Target, a DUF104 domain-containing protein from Alphaproteobacteria (possibly just one domain of it): MAKRVKSLPQERGTVLFDIVFADGSRASNRRVPVEILGGLDGDQPARDLIEQQEAEIAQKAGRPPRVIQSLTRAARPEPRPVQE

Starting design, a 93-residue minibinder: HKSLAEIYLEQAERLEREVKRLKARYPSMEYDFDYLLLELDKLKEVVRRLAAAAAAGSPAAREEYREYKEYFEESFRELAAINQYNIDRIKRQ

Predicted complex (target, then binder):
């Protein structure tokens, strides 16, 4: 995968996702471990993880969980190259 | 003289307090801040595992210690960056 070079420690690696919920609300920058991605199911493992996280948050807050309408990979904010 | 686990716990708690203040001030973004609070709770569990591995001292525990240490450092840096992203979005409004 083009995200990681082969010889670096493998404990890095999240992909950020932006979510649109069925009620029109949004979430940004949800972290998904890279090790569950890259299989034949595309981003379905990310959807499953975020649904579990949403259920956990909703339970603690005493509100119903939001239903995911869509998710997309988010661009990570990139620092500009150091000037000279 | 603080252990690494104590230092990491203080870092996680400091970010947690900042996120809670932001959530209270900006309720329109409460879901984004609640997510960070969930992730920070998970990082506190990683710190507890780091401390347990340090106390055990076996060769297997030393490997776990290294893995927990690196996981915390990478994850905490990313959660702090996400919090800053949220702050920057608020300021652009």
């Amino acid at each position: 995968m083009a995200k990681r070079v082969k010889s670096l420690p493998q404990e890095r690696g999240t992909v950020l996702f932006d979510i649109v919920f069925a009620d029109g609300s949004r979430a940004s920058n949800r972290r998904v471990p890279v090790e569950i991605l890259g299989g034949l199911d595309g981003d379905q493992p990310a959807r499953d993880l975020i649904e579990q996280q949403e259920a956990e948050i909703a339970q603690k807050a005493g509100r119903p969980p939001r239903v995911i309408q869509s998710l997309t990979r988010a661009a990570r904010p990139e620092p500009r190259p150091v000037q000279e | 003289h603080k252990s690494l686990a104590e230092i990491y716990l203080e870092q996680a708690e400091r970010l947690e307090r900042e996120v809670k203040r932001l959530k209270a001030r900006y309720p329109s973004m409460e879901y984004d801040f609640d997510y960070l609070l969930l992730e920070l709770d998970k990082l506190k569990e990683v710190v507890r595992r780091l401390a347990a591995a340090a106390a055990a001292g076996s060769p297997a525990a030393r490997e776990e210690y290294r893995e927990y240490k690196e996981y915390f450092e990478e994850s905490f840096r990313e959660l702090a960056a996400i919090n800053q992203y949220n702050i920057d979005r608020i300021k652009r409004q």

The site on the target combines a strand, S28 to R31, with a helix face bearing Q53, E56, I57 and K60, and loop arginines R63, R66 and R76 lie alongside. The binder approaches with its second and third helices. From helix 2, Y35 lies against target R30, D34 and L38 rest on the target helix, and several acidic side chains pair with basic ones. From helix 3, S75, E78 and I82 gather around target R31, while Y85 reaches N29 and P77. All structures and effects here are computed predictions that no measurement has verified.

Each mutant carries one substitution in the template, meaning the best design so far, and is judged against it.

The binder is first changed by L79→E, and predicted binding suffers. L79, in helix 3, only grazes target R31, and with glutamate there the model cannot place the binder reliably. So small a contact doesn't explain the result, though the leucine may help hold the binder's own helices together. L79 stays.

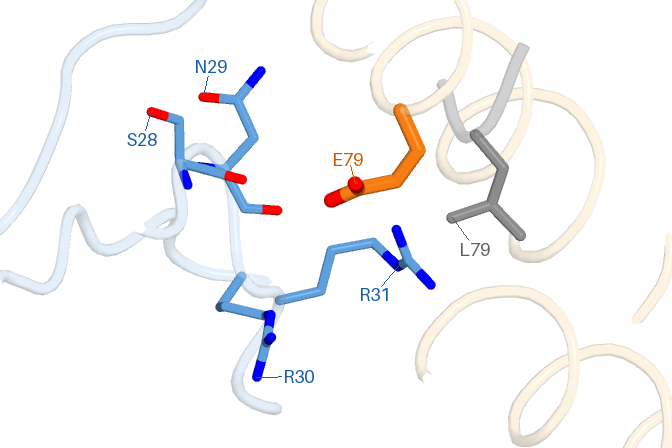
L79→E near target S28 to R31, with the old side chain in gray, the new one in orange and target residues in blue. Throughout, dashed lines are the polar contacts of just the one model drawn; the description keeps to bonds found in a majority of the models.

Predicted affinity after Y85→R is reduced. The helix 3 tyrosine rests against target N29 and P77, while arginine keeps the P77 contact and hydrogen bonds to N29. Any benefit from that bond is perhaps outweighed by bringing positive charge to an arginine-rich surface. The template is unchanged.

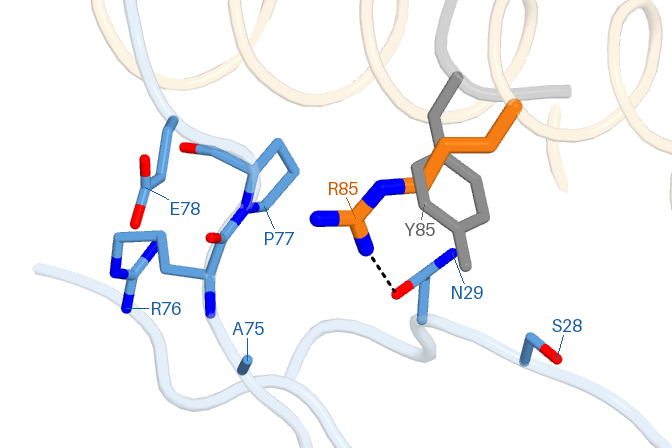
Y85→R with target S28, N29, R76 and P77.

When K42→E is introduced, the modelled complex is far tighter. K42, in helix 2, just brushes target Q53 and E56. The glutamate has no steady partner in this model, although binder Y85 gains a contact with target S28. The likeliest explanation is electrostatic, since a positive charge has been removed from beside a basic target. This mutant becomes the template.

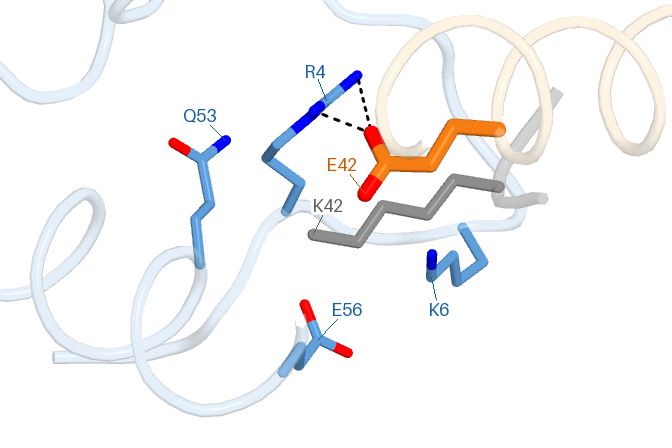
K42→E with target R4, K6, Q53 and E56.

Introduce Y35→E and you get a large decline in predicted binding. The helix 2 tyrosine lies against target R30 and hydrogen bonds to the backbone of R31, whereas the mutant has no trustworthy docked arrangement. Negative charge apparently cannot replace the ring and its bond, even beside two arginines. Y35 is kept.

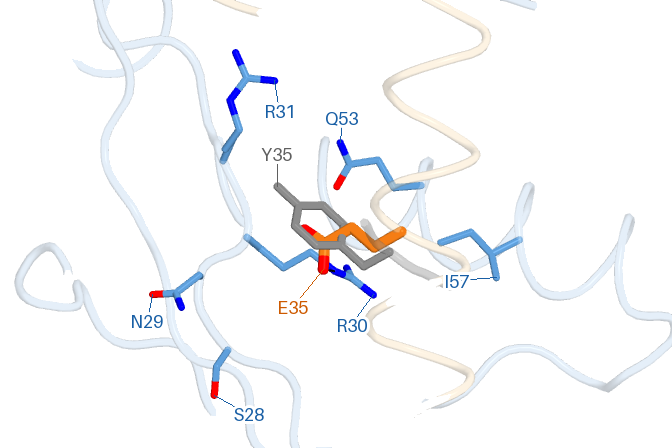
Y35→E with target R30, R31, Q53 and I57.

Incorporating R49→H is not expected to alter affinity much. In helix 2, the arginine leans on target S7, and histidine only skims V5 and S7. This loop contact seems to contribute little, and the template keeps R49.

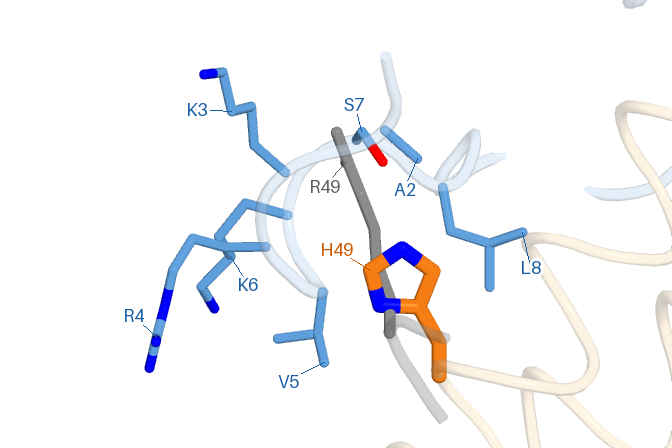
R49→H beside the target stretch from A2 to L8.

For the binder carrying D34→K, the computed association is strongly disfavored relative to the template. D34, in helix 2, touches target I57 and forms a salt bridge with R63. Lysine retains I57 but loses the bridge, and a new one between binder D32 and target R30 does not compensate. Repulsion from target K60 and R63 is a plausible cause, and the lysine is dropped.

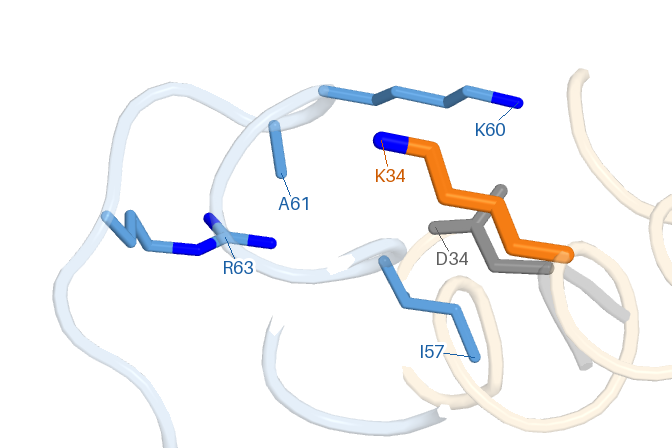
D34→K with target I57, K60, A61 and R63.

The binder is next changed by A80→R, with no net effect on predicted binding. Neither side chain at this helix 3 position makes lasting contact with the target, which suggests that positive charge is tolerable away from the interface. A80 stays.

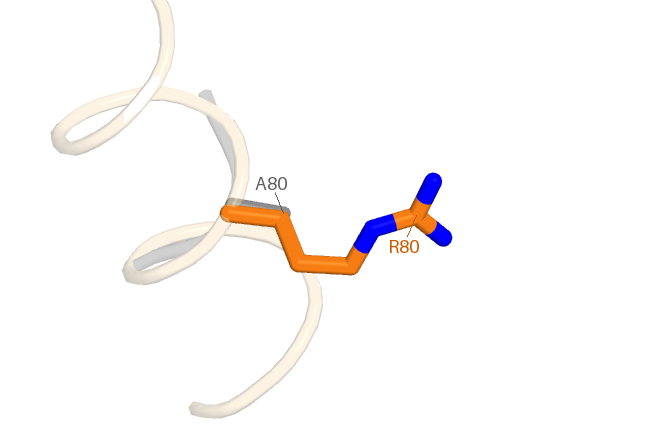
A80→R, with no target residue close enough to be drawn.

Modelled affinity after Y71→F is essentially unchanged. The helix 3 ring trades target P9 for V5, and binder Y85 loses touch with target S28. The hydroxyl looks dispensable, but removing it gains nothing, so Y71 remains.

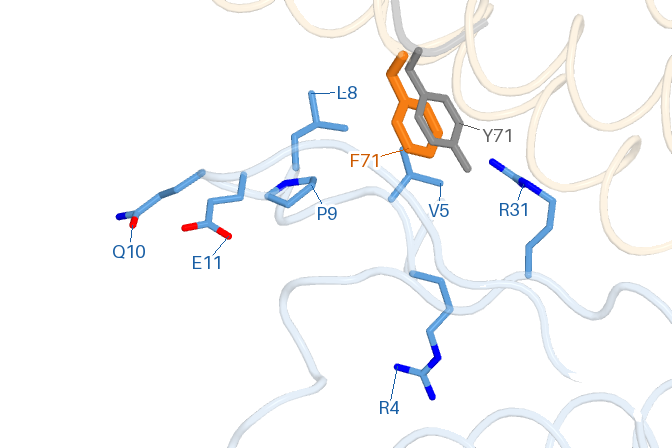
Y71→F with target V5, L8, P9 and R31.

When D88→W is introduced, the predicted complex is weaker. D88, in helix 3, forms a salt bridge with target R80. Tryptophan finds no steady contact to replace it, and binder Y85 again comes off target S28. A large hydrophobic group probably offers little without a surface to cover, and it is not adopted.

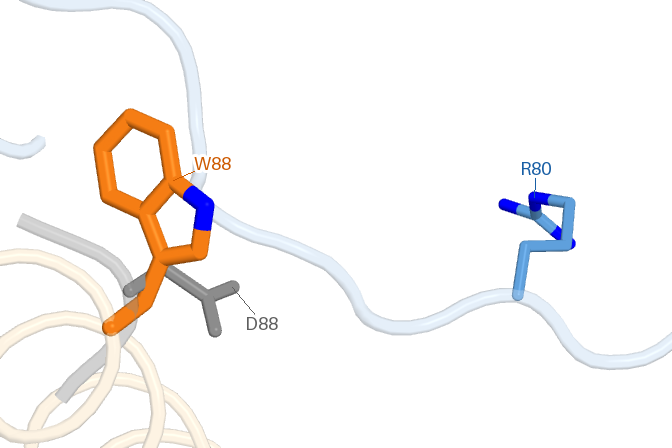
D88→W with target R80.

Introduce Y85→D and you get no real shift in predicted binding. In this template the tyrosine contacts target S28 and P77, while aspartate keeps P77 and hydrogen bonds to N29. Arginine makes those same contacts yet fares worse, albeit in the starting design, so charge may matter more here than the ring. The template keeps Y85.

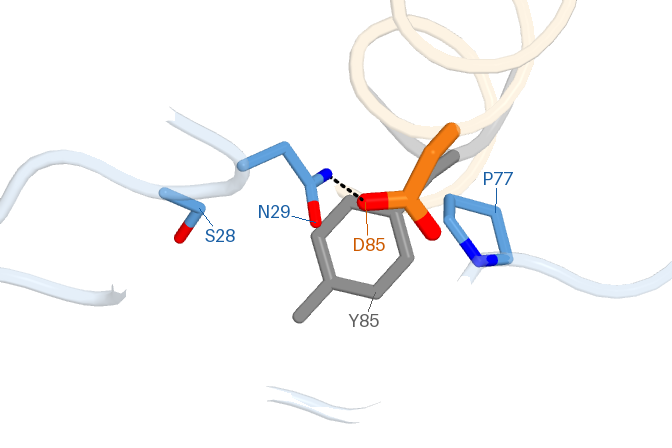
Y85→D with target S28, N29 and P77.

Incorporating E42→N leaves computed affinity about where it is. Neither residue holds a steady target contact, and the salt bridge from binder D88 to target R80 drops out at no evident cost. Because a neutral side chain does as well as glutamate, the earlier gain probably comes mostly from removing lysine. E42 is carried forward.

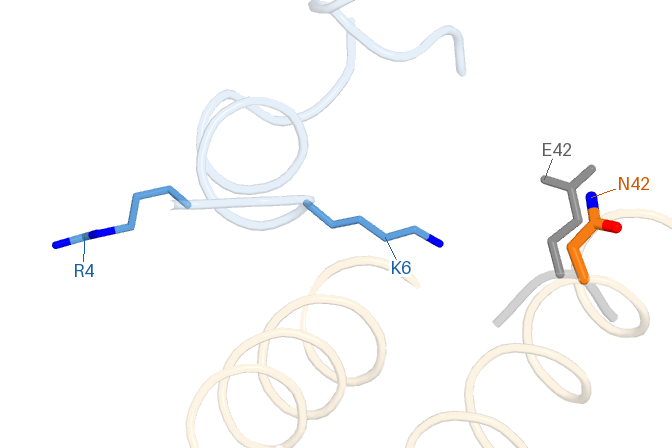
E42→N with target R4 and K6.

For the binder carrying E39→D, the modelled association is less favorable than the template's. E39, in helix 2, pairs with target R31, and the shorter aspartate pairs with both R30 and R31. Binder D32 gains contacts with target A27 and S28, and binder Y35 with target I19. However, Y35 loses its hydrogen bond to the R31 backbone, and binder Y85 leaves target S28. The shorter reach may pull the interface into a poorer fit despite the added contacts. E39 stays.

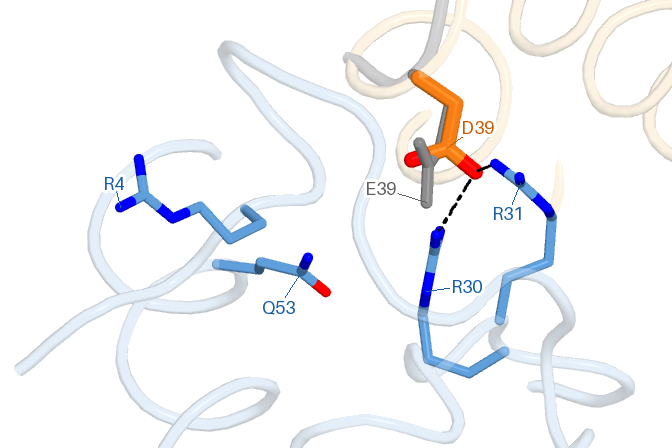
E39→D with target R4, R30, R31 and Q53.

The binder is changed by Y35→V, and a large predicted impairment follows. Valine still touches target R30 and adds I57, but the hydrogen bond to the R31 backbone is gone. Nearby, binder Y31 gains target F21 and binder D32 gains A27 and S28, while binder Y85 loses S28. Together with the glutamate result, this suggests that the position needs tyrosine's reach and hydrogen bonding. Valine is dropped.

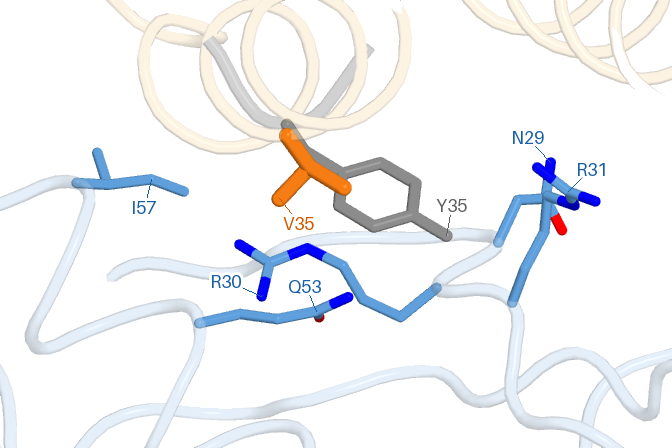
Y35→V with target N29, R30, R31, Q53 and I57.

Expected affinity after E70→S is about the same. The helix 3 glutamate makes only glancing contact with target R12, and serine has no steady partner, so there seems little to lose. E70 remains.

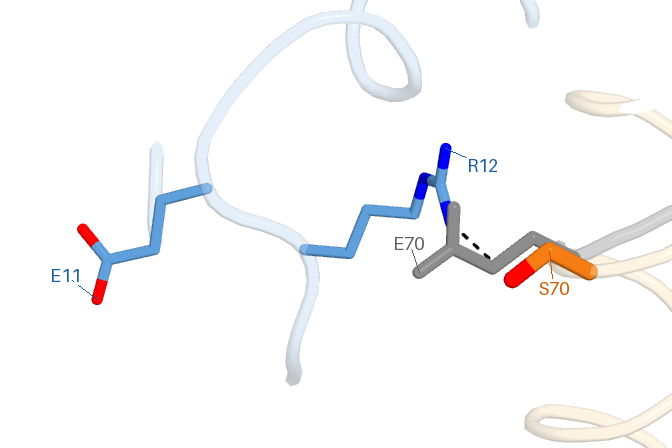
E70→S with target E11 and R12.

When D34→L is introduced, the modelled complex is tighter. Leucine gives up the salt bridge to target R63 and settles against I57, K60 and A61. Binder Y31 gains target A61, and target I57 now meets binder Y35 instead of L38. Since lysine loses the same bridge with a very different result, this patch appears to reward nonpolar packing and resist positive charge. This mutant becomes the template, carrying both L34 and E42.

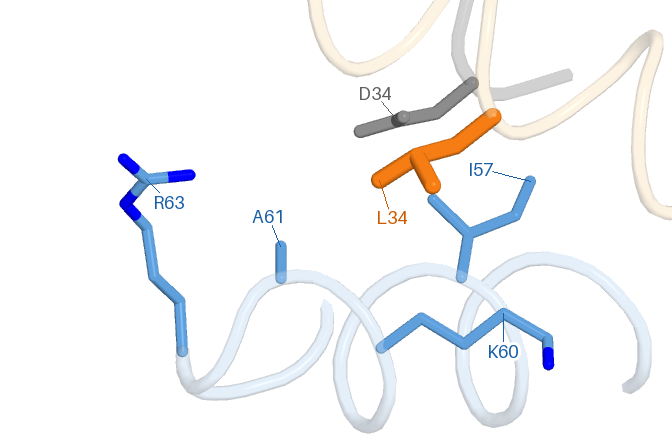
D34→L with target I57, K60, A61 and R63.

Introduce L38→S and predicted binding declines. The helix 2 leucine rests on target Q53, whereas serine scarcely reaches K60. Binder D32 gains a salt bridge to target R30 and binder E78 a contact with target L16, but these apparently cannot offset the lost bulk against the target helix. L38 is kept.

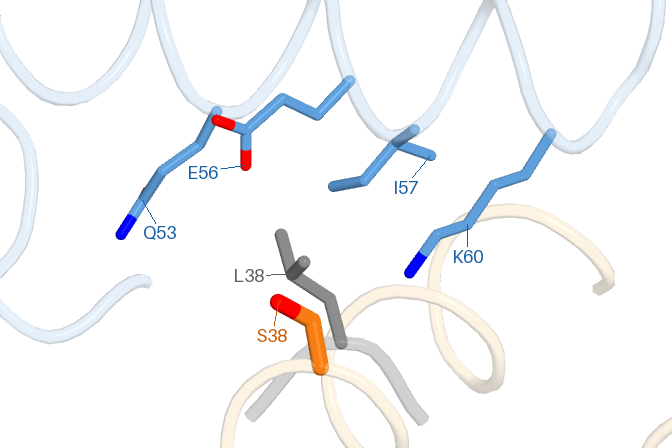
L38→S with target Q53, E56, I57 and K60.

Incorporating Y68→E is predicted to make little difference to affinity. The helix 3 tyrosine lies against target L8, and glutamate gives up that contact without forming another. As with binder R49, a contact on the target's N-terminal loop seems expendable. Y68 stays.

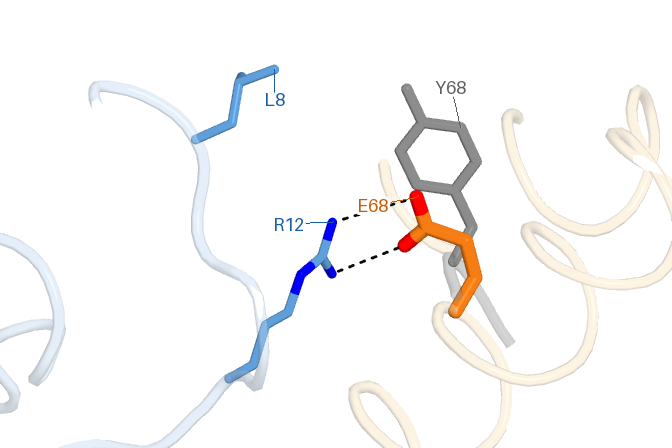
Y68→E with target L8 and R12.

The best design overall combines D34→L and K42→E. It is predicted to bind far better than the starting design, and its interface is modelled with confidence. In this model E42 does form a salt bridge with target R4, though the asparagine mutant cautions against crediting that bridge with the gain.

Final design: HKSLAEIYLEQAERLEREVKRLKARYPSMEYDFLYLLLELDELKEVVRRLAAAAAAGSPAAREEYREYKEYFEESFRELAAINQYNIDRIKRQ

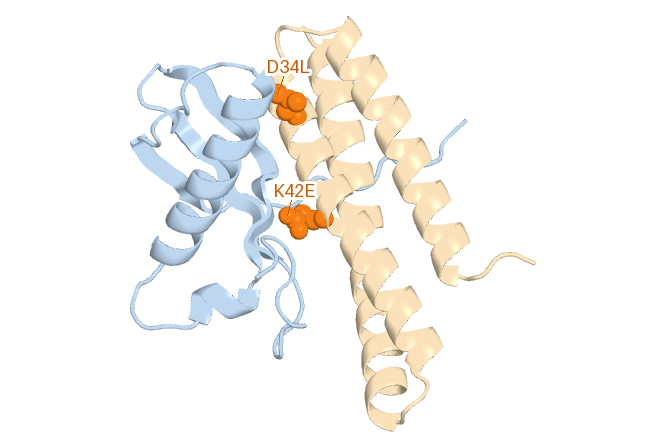
The whole complex, with the target in pale blue, the binder in pale orange and the substituted side chains L34 and E42 as orange spheres.

For this target, the predictions favor a binder whose helix 2 supplies close packing surrounded by acidic side chains. That means tyrosine at 35 to lie on target R30 and bond to the R31 backbone, leucine at 34 to cover target I57, K60 and A61, and leucine's bulk at 38. Position 39 prefers the full length of glutamate for pairing with target R31, and 42 can be acidic or neutral and polar. On helix 3, they favor keeping L79 and having aspartate over tryptophan at 88, while 85 accepts tyrosine or aspartate. Binder S75, E78 and I82 surround target R31 in both the starting and final models, but their importance is untested.

The predictions argue against positive charge at binder positions 34, 42 and 85, and against shortening the side chains at 35, 38 and 39, even when new contacts appear elsewhere.